# Mutations in a minibinder against a red algal trafficking protein particle complex subunit

The target is a subunit of the trafficking protein particle complex from Rhodophyta, the red algae. Its binding site combines a helical face, the edge of a β-sheet and the adjoining loops.

Target sequence: MLLSLFVVNKAGGLIYQQNFSDTAAKLSSNDYLRLASTFHSIQAISRQLSPAHSRFGFGIERIETDTFVLQAFQSQTGVKFVATASPETKNLKNFLRRVYDLYADYVLKNPFYELDMPIRCELWEVMLQLAVEEHQRSNS

Starting binder, 84 residues: DYERFMRIVRQLAPEVRELVMLNLLMSGMDKELLEKSTIAYEDAEIDKDGNLVIYFNFEVGGESYSVELTIYPNGNVKSLILTN

This is the structural model for those sequences.
């Protein structure tokens, strides 16, 4: 079962957050930003362990705990899409790719949207809710 | 070399502690309790796919968690697994 979604822009700003379940934890905006910053820091330090010193790559892709899983997807423009779900939830990568497609279609193509600002797009909200409901039906 | 590895691990440990704290906070653990948490490096190995796996022990409120951080050969982080 999907529990929550949050979206962080390239600059580290929280541009969207939604809980899908009443059991989802309530974090502050600062807590989400600390999480994103920690992803970046761990990635930067861990690259020192590689002879290749690759500049390209994602932050942490997945965190598994006994009470939930966290899946992350980063776009080529540096926007991070992060979902939390119950541990046995399947297809989280595909769900986040779908979320990115909705972002591209209903947020980025909205002529009134300013890049990197909080998402305030009604069609995004509607289409996201439908995608969440579809995922909950096929994965429960 | 072992000394370089341990220097990097010492930089990594506080960030891993922060990440684990935030994830346990998401699970509903008390924030003030989490601020008293500790982390310690335990071991490292290479898995069958060539990934570096670093093990930490995270302790909070008398509970002990195993932390498994998996890093691809190119240095990118794959996953963190937290078990109690």
């Amino acid at each position: 079962m999907l529990l929550s979604l949050f979206v962080v822009n390239k600059a580290g700003g929280l541009i969207y957050q939604q809980n899908f379940s009443d059991t989802a934890a309530k974090l502050s905006s600062n807590d989400y930003l600390r999480l994103a910053s920690t992803f970046h820091s761990i990635q930067a330090i861990s690259r020192q362990l590689s002879p290749a010193h690759s500049r390209f790559g994602f932050g942490i892709e997945r965190i598994e705990t006994d009470t939930f899983v966290l899946q992350a997807f980063q776009s080529q423009t540096g926007v991070k899409f992060v979902a939390t779900a119950s541990p046995e939830t399947k297809n989280l990568k595909n769900f986040l790719r779908r979320v990115y497609d909705l972002y591209a279609d209903y947020v980025l193509k909205n002529p009134f949207y300013e890049l990197d600002m909080p998402i305030r797009c009604e069609l995004w909200e509607v289409m996201l809710q439908l995608a969440v409901e579809e995922h909950q039906r096929s994965n429960s | 070399d072992y000394e370089r590895f341990m220097r990097i691990v010492r930089q990594l440990a506080p960030e891993v502690r922060e990440l684990v704290m935030l994830n346990l906070l998401m699970s509903g653990m008390d924030k003030e309790l989490l601020e008293k948490s500790t982390i310690a490096y335990e071991d490292a190995e290479i898995d069958k796919d060539g990934n570096l796996v670093i093990y930490f022990n995270f302790e909070v409120g008398g509970e002990s968690y195993s932390v498994e951080l998996t890093i691809y050969p190119n240095g990118n982080v794959k996953s963190l697994i937290l078990t109690n």

The binder's first helix lies along target residues R34 to Q48, and its fourth strand pairs with target residues E61 to E64. The loop before that strand meets the target around Q43 to F56.

All structures and changes in binding are computational predictions, and none has been checked by experiment. Each design mutates the template, the best binder so far, and is compared with it. Mutations carry forward only where stated.

## L12R

Binder L12, in the first helix, rests against target I42 and I45. With arginine here, the modelled interface deteriorates. R12 keeps I45 and hydrogen-bonds to target Q48, but loses I42. A charged side chain probably covers this hydrophobic patch poorly.

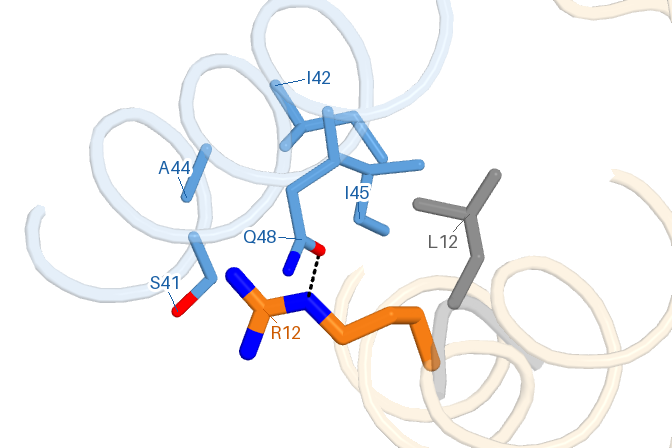
L12R near target I42, I45 and Q48, with the old side chain gray, the new one orange and target residues blue. Throughout, dashed lines are the polar contacts of just the one model drawn; only those that persist from model to model count as bonds in the text.

## L22N and N76D

The binder's helical L22 touches target R34 and L35, while its loop residue N76 hydrogen-bonds to target Q43 and the F56 backbone. The double mutant is far less likely to bind, by the model. N22 only grazes the target. D76 keeps Q43 and trades F56 for a hydrogen bond to S54 and a salt bridge with R47. These gains may not repay the lost leucine contacts and backbone bond, though neither mutation is tested alone.

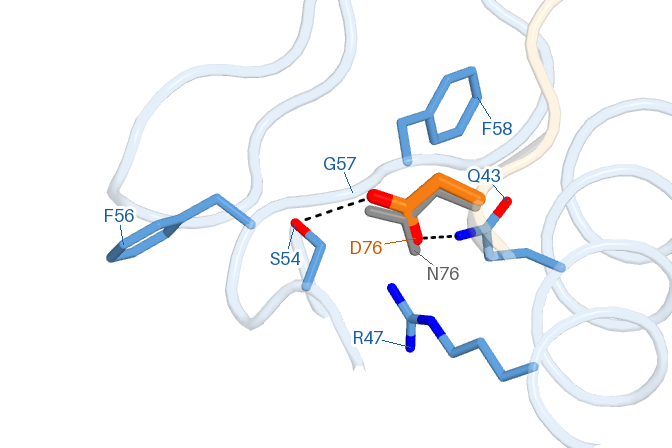
N76D near target Q43, R47, S54 and F56.

## N74D

Binder N74, in the same loop, hydrogen-bonds through its backbone to target S50. Aspartate leaves the modelled interface about as good as before. D74 loses that bond and only skirts target S50 and A52 to S54, suggesting that the bond contributes little.

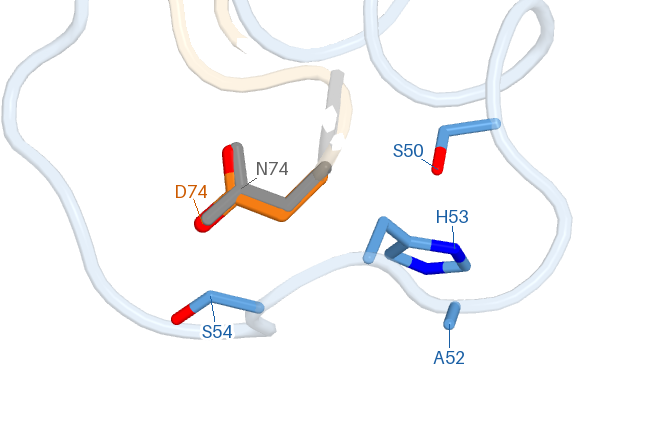
N74D near target S50, A52, H53 and S54.

## Y72M

Binder loop residue Y72 hydrogen-bonds to target E61. By the model, the methionine variant is less likely to bind. M72 makes no lasting target contact, and binder G75 loses its bond to target S46. The tyrosine hydroxyl, which methionine lacks, may help position the loop.

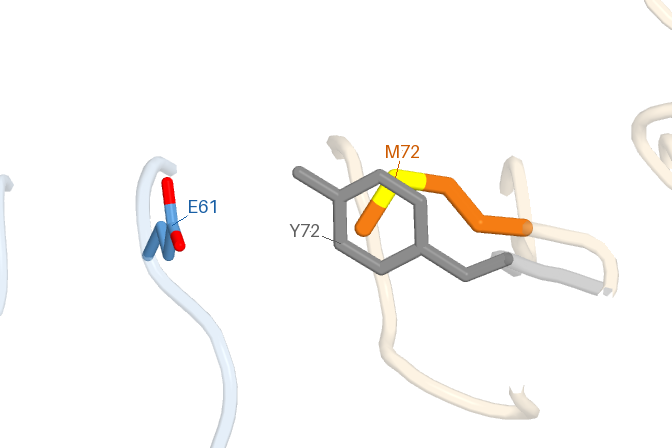
Y72M near target E61.

## E18D

In the first helix, binder E18 forms a salt bridge with target R34 and leans on T38. Shortening it to aspartate makes the modelled interface deteriorate. D18 keeps the salt bridge but no longer reaches T38. That lost contact, or aspartate's weaker preference for helices, could be responsible.

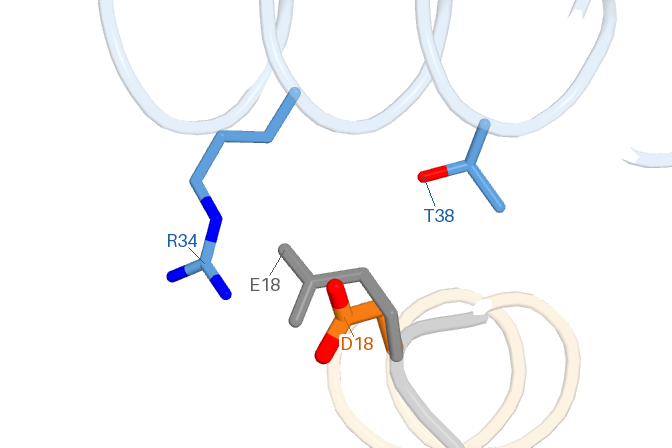
E18D near target R34 and T38.

## I71L

Binder I71, in the third strand, sits against target S46. The leucine variant is less likely to bind, by the model. L71 still touches S46, but other contacts lapse, including binder L69 with target I42. Isoleucine's β-branched shape may support the strand and its neighbours better.

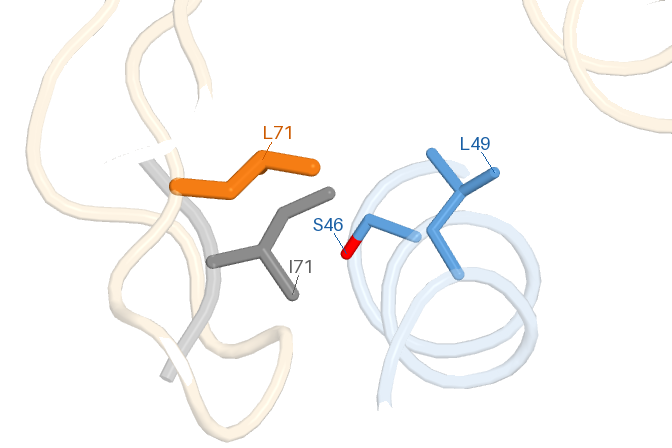
I71L near target S46 and L49.

## L69M and P73G

Binder L69, also in the third strand, touches target I42, and the backbone of loop residue P73 hydrogen-bonds to target S50. The modelled interface holds roughly steady with both replaced. M69 only brushes I42, while G73 keeps the bond. Methionine preserves hydrophobic character, and a backbone bond need not depend on proline's ring, which may explain the tolerance.

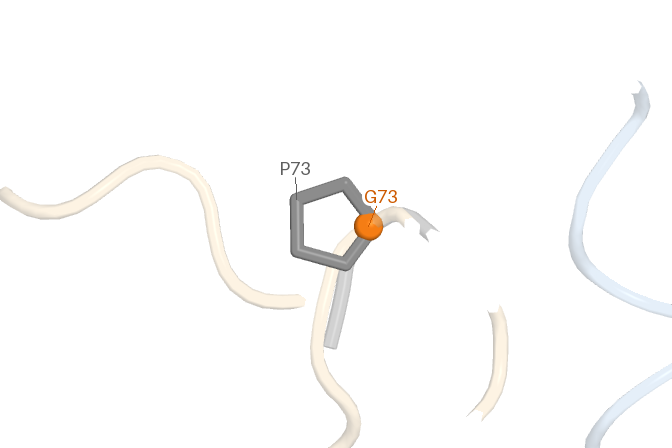
P73G, with no target residue close enough to be drawn.

## S37G and N84Q

Binder S37 lies in a loop without persistent target contact, and the terminal N84 just grazes target D66. This design is more likely to bind, by the model, and becomes the template. G37 still has no steady partner, but the Q84 backbone hydrogen-bonds to D66, and binder M26 gains contact with target A25. A better-anchored strand end is a plausible cause, although the two mutations cannot be separated.

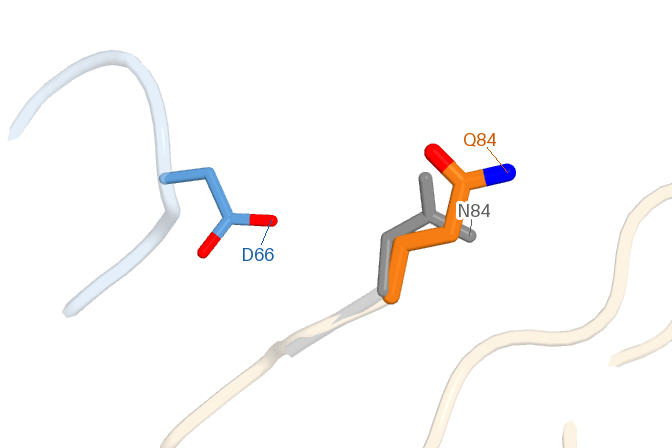
N84Q near target D66.

## L69H

Binder L69 contacts the hydrophobic target residue I42. When histidine replaces it, the modelled interface deteriorates. H69 scarcely meets target I42 and S46, the binder shifts, and its L19 loses target T38 and F39. Methionine also made little contact but was tolerated, so histidine's polar, rigid ring is the likelier problem.

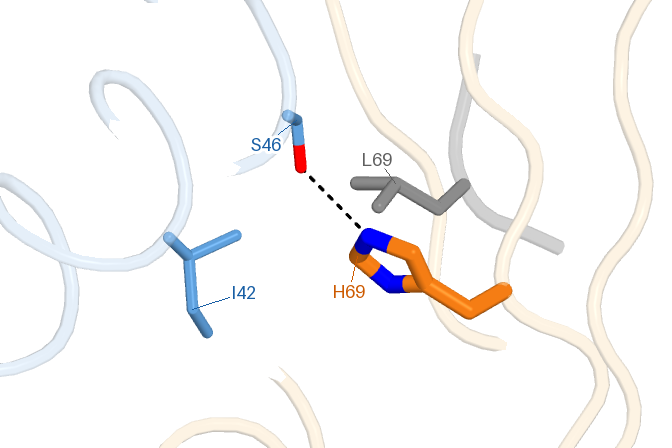
L69H near target I42 and S46.

## G75V

The backbone of binder loop residue G75 hydrogen-bonds to target S46 and the R47 backbone. Valine makes the design far less likely to bind, by the model. V75 loses both bonds and only skims target F56. Glycine probably permits a close approach, or a backbone conformation, that a branched side chain prevents.

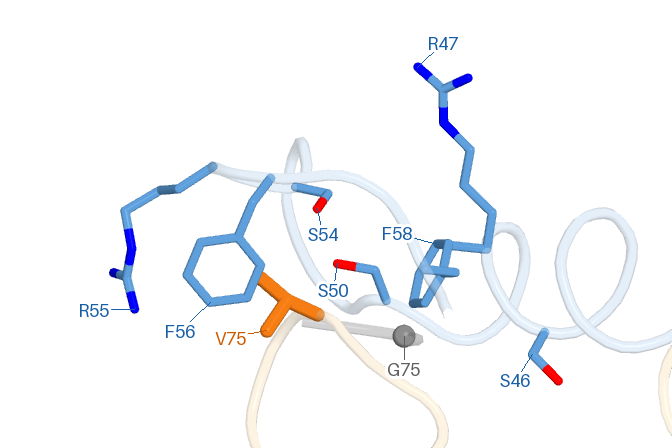
G75V near target S46, R47, S50 and F56.

## E18Q and L19S

Binder E18 engages target R34 and T38, while its neighbour L19 nestles among target T38, F39, I42 and I63. The modelled interface deteriorates in the double mutant. Q18 keeps T38 without the salt bridge, and S19 hardly reaches the target. Leaving a hydrophobic pocket unfilled is probably the greater cost, though the serine is not tested alone.

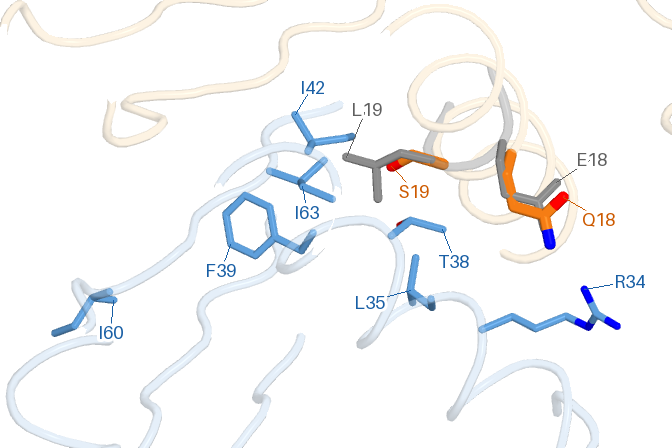
L19S and E18Q near target R34, T38, F39, I42 and I63.

## N23L

Binder N23, a helical turn beyond L19, lies against target I63 and F68. With leucine, the modelled interface improves, and this design becomes the template. L23 keeps both contacts and adds target T65. A similarly sized hydrocarbon likely suits these nonpolar surroundings better than an amide with no hydrogen bond to the target.

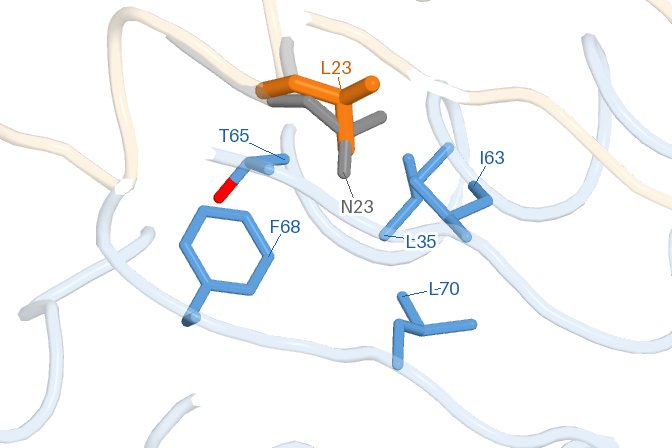
N23L near target L35, I63, T65 and F68.

## L69K and L82F

Binder L69 touches target I42. In the fourth strand, binder L82 pairs with the target E64 backbone and rests on T65. Together, the mutations leave the design less likely to bind, by the model. K69 makes only glancing contact, and F82 loses both E64 and T65. A charge beside the hydrophobic patch, a bulky ring disturbing the strand pairing, or both may be at fault.

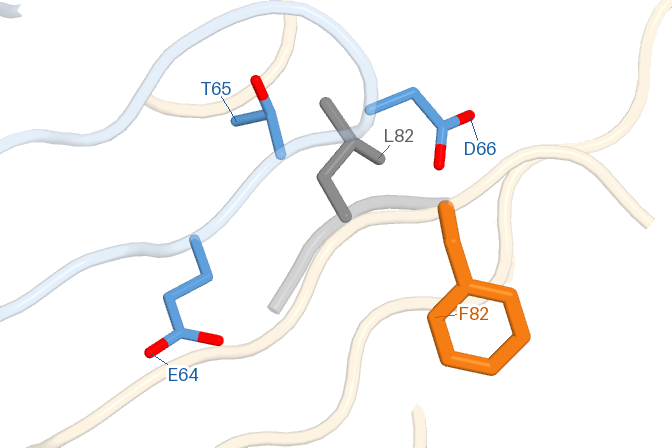
L82F near target E64, T65 and D66.

## I8A and E18L

In the first helix, binder I8 touches target Q48 and L49, and E18 meets target R34 and T38. The modelled interface fares about the same after both mutations. A8 retains only L49, and L18 only T38. The salt bridge thus seems dispensable: leucine keeps the T38 contact that aspartate lost, and also suits a helix.

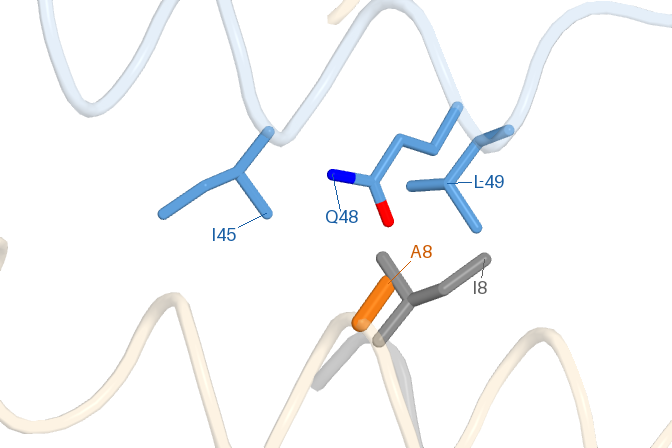
I8A near target I45, Q48 and L49.

## L12F

Binder L12 covers target I42 and I45. By the model, the phenylalanine variant is about as likely to bind as the template. F12 keeps both contacts and extends to target S46 and L49. Unlike arginine, the ring preserves hydrophobic cover, but its extra reach brings no evident gain.

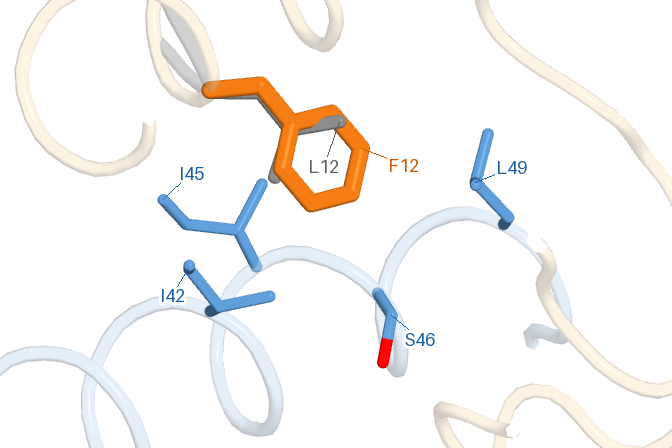
L12F near target I42, I45, S46 and L49.

## L12Y and S79Q

Binder L12 lies on target I42 and I45, while S79, in the fourth strand, only brushes target I60 and R62. This pair has little effect on the quality of the modelled interface. Y12 matches phenylalanine's contacts and hydrogen-bonds to target S46, and Q79 settles against R62. Binder P73 and G75 lose their bonds to target S50 and S46, respectively, perhaps offsetting the gains.

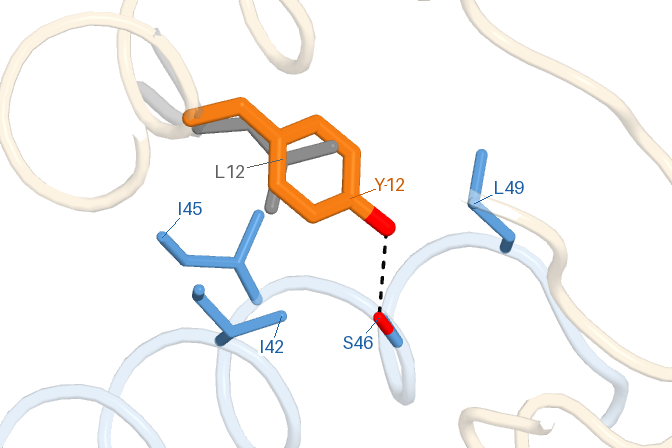
L12Y near target I42, I45, S46 and L49.

## E18L and K78R

Binder E18 contacts target R34 and T38, and K78, in the fourth strand, pairs with the target E61 backbone. The design is about equally likely to bind, by the model. L18 again keeps T38 without the salt bridge, and R78 bonds to the backbones of target E61 and R62. Pairing through the main chain probably accommodates either basic side chain.

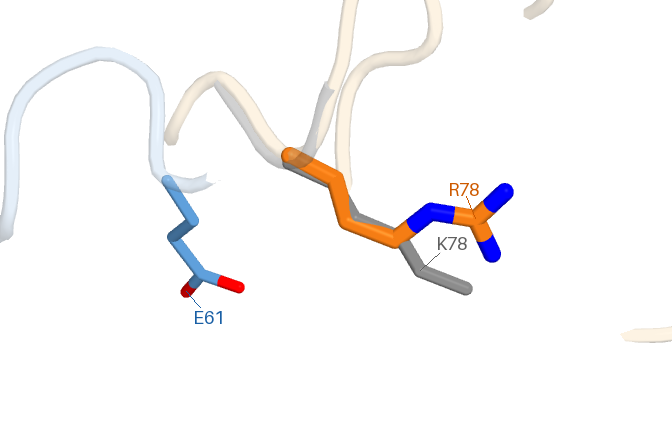
K78R near target E61.

## Q84K

The binder's terminal Q84 hydrogen-bonds through its backbone to target D66. Lysine neither improves nor degrades the modelled interface appreciably. K84 keeps that bond and forms no salt bridge with D66, so the added charge appears to go unused.

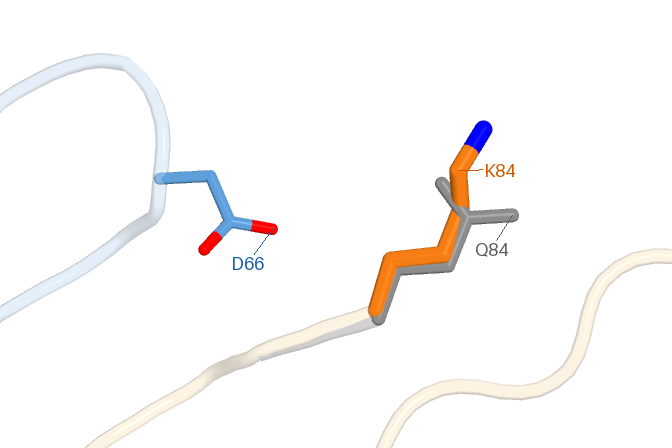
Q84K near target D66.

## M29K

Binder M29, in the loop after the first helix, has no stable target contact. By the model, lysine leaves the likelihood of binding essentially unchanged. K29 also finds no partner, which probably explains the tolerance, although binder L23 loses its contact with target T65.

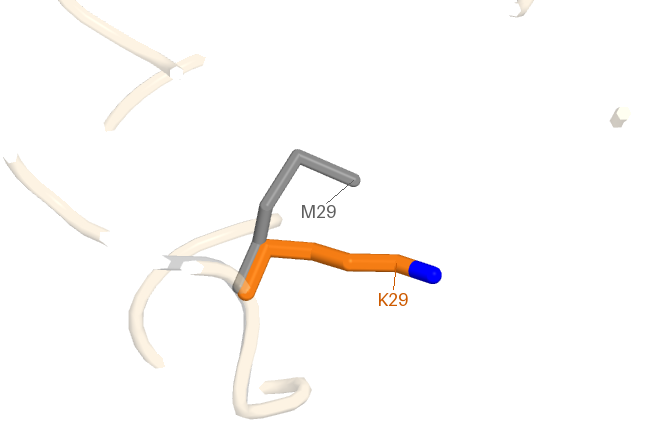
M29K, with no target residue close enough to be drawn.

## The resulting binder

The best design carries N23L, S37G and N84Q. By the model, it is far more likely to bind than the starting binder, and its interface is predicted with confidence.

Final sequence: DYERFMRIVRQLAPEVRELVMLLLLMSGMDKELLEKGTIAYEDAEIDKDGNLVIYFNFEVGGESYSVELTIYPNGNVKSLILTQ

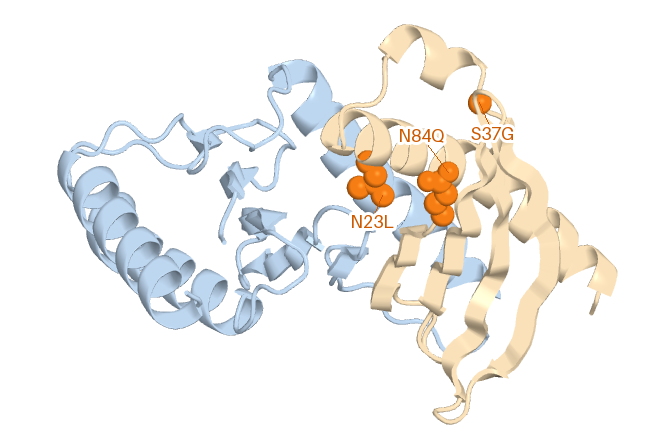
The whole final complex, with the target pale blue, the binder pale orange and side chains that differ from the start as orange spheres.

## What the predictions favor

The predictions favor a hydrophobic helix face against target L35, F39, I42, I45, I63 and F68. Leucine at binder position 23 is the clearest single gain. Designs that retain leucine at 19 and 22 fare better, although those positions change only alongside others. Position 12 accepts leucine or an aromatic ring but disfavors arginine. At 18, glutamate or leucine reaching target T38 is preferred to aspartate.

In the binder's third strand, the model favors isoleucine at 71 and leucine or methionine at 69, where polar or charged residues are best avoided. The following loop does best with Y72 facing target E61 and with glycine at 75. The fourth strand should stay paired with target E61 to E64, with L82 retained and the terminal backbone, as either glutamine or lysine, reaching target D66.

Extra contacts or salt bridges do not reliably improve predicted binding. This target appears to reward nonpolar cover of its hydrophobic surface and a close, undisturbed fit of the binder's backbone.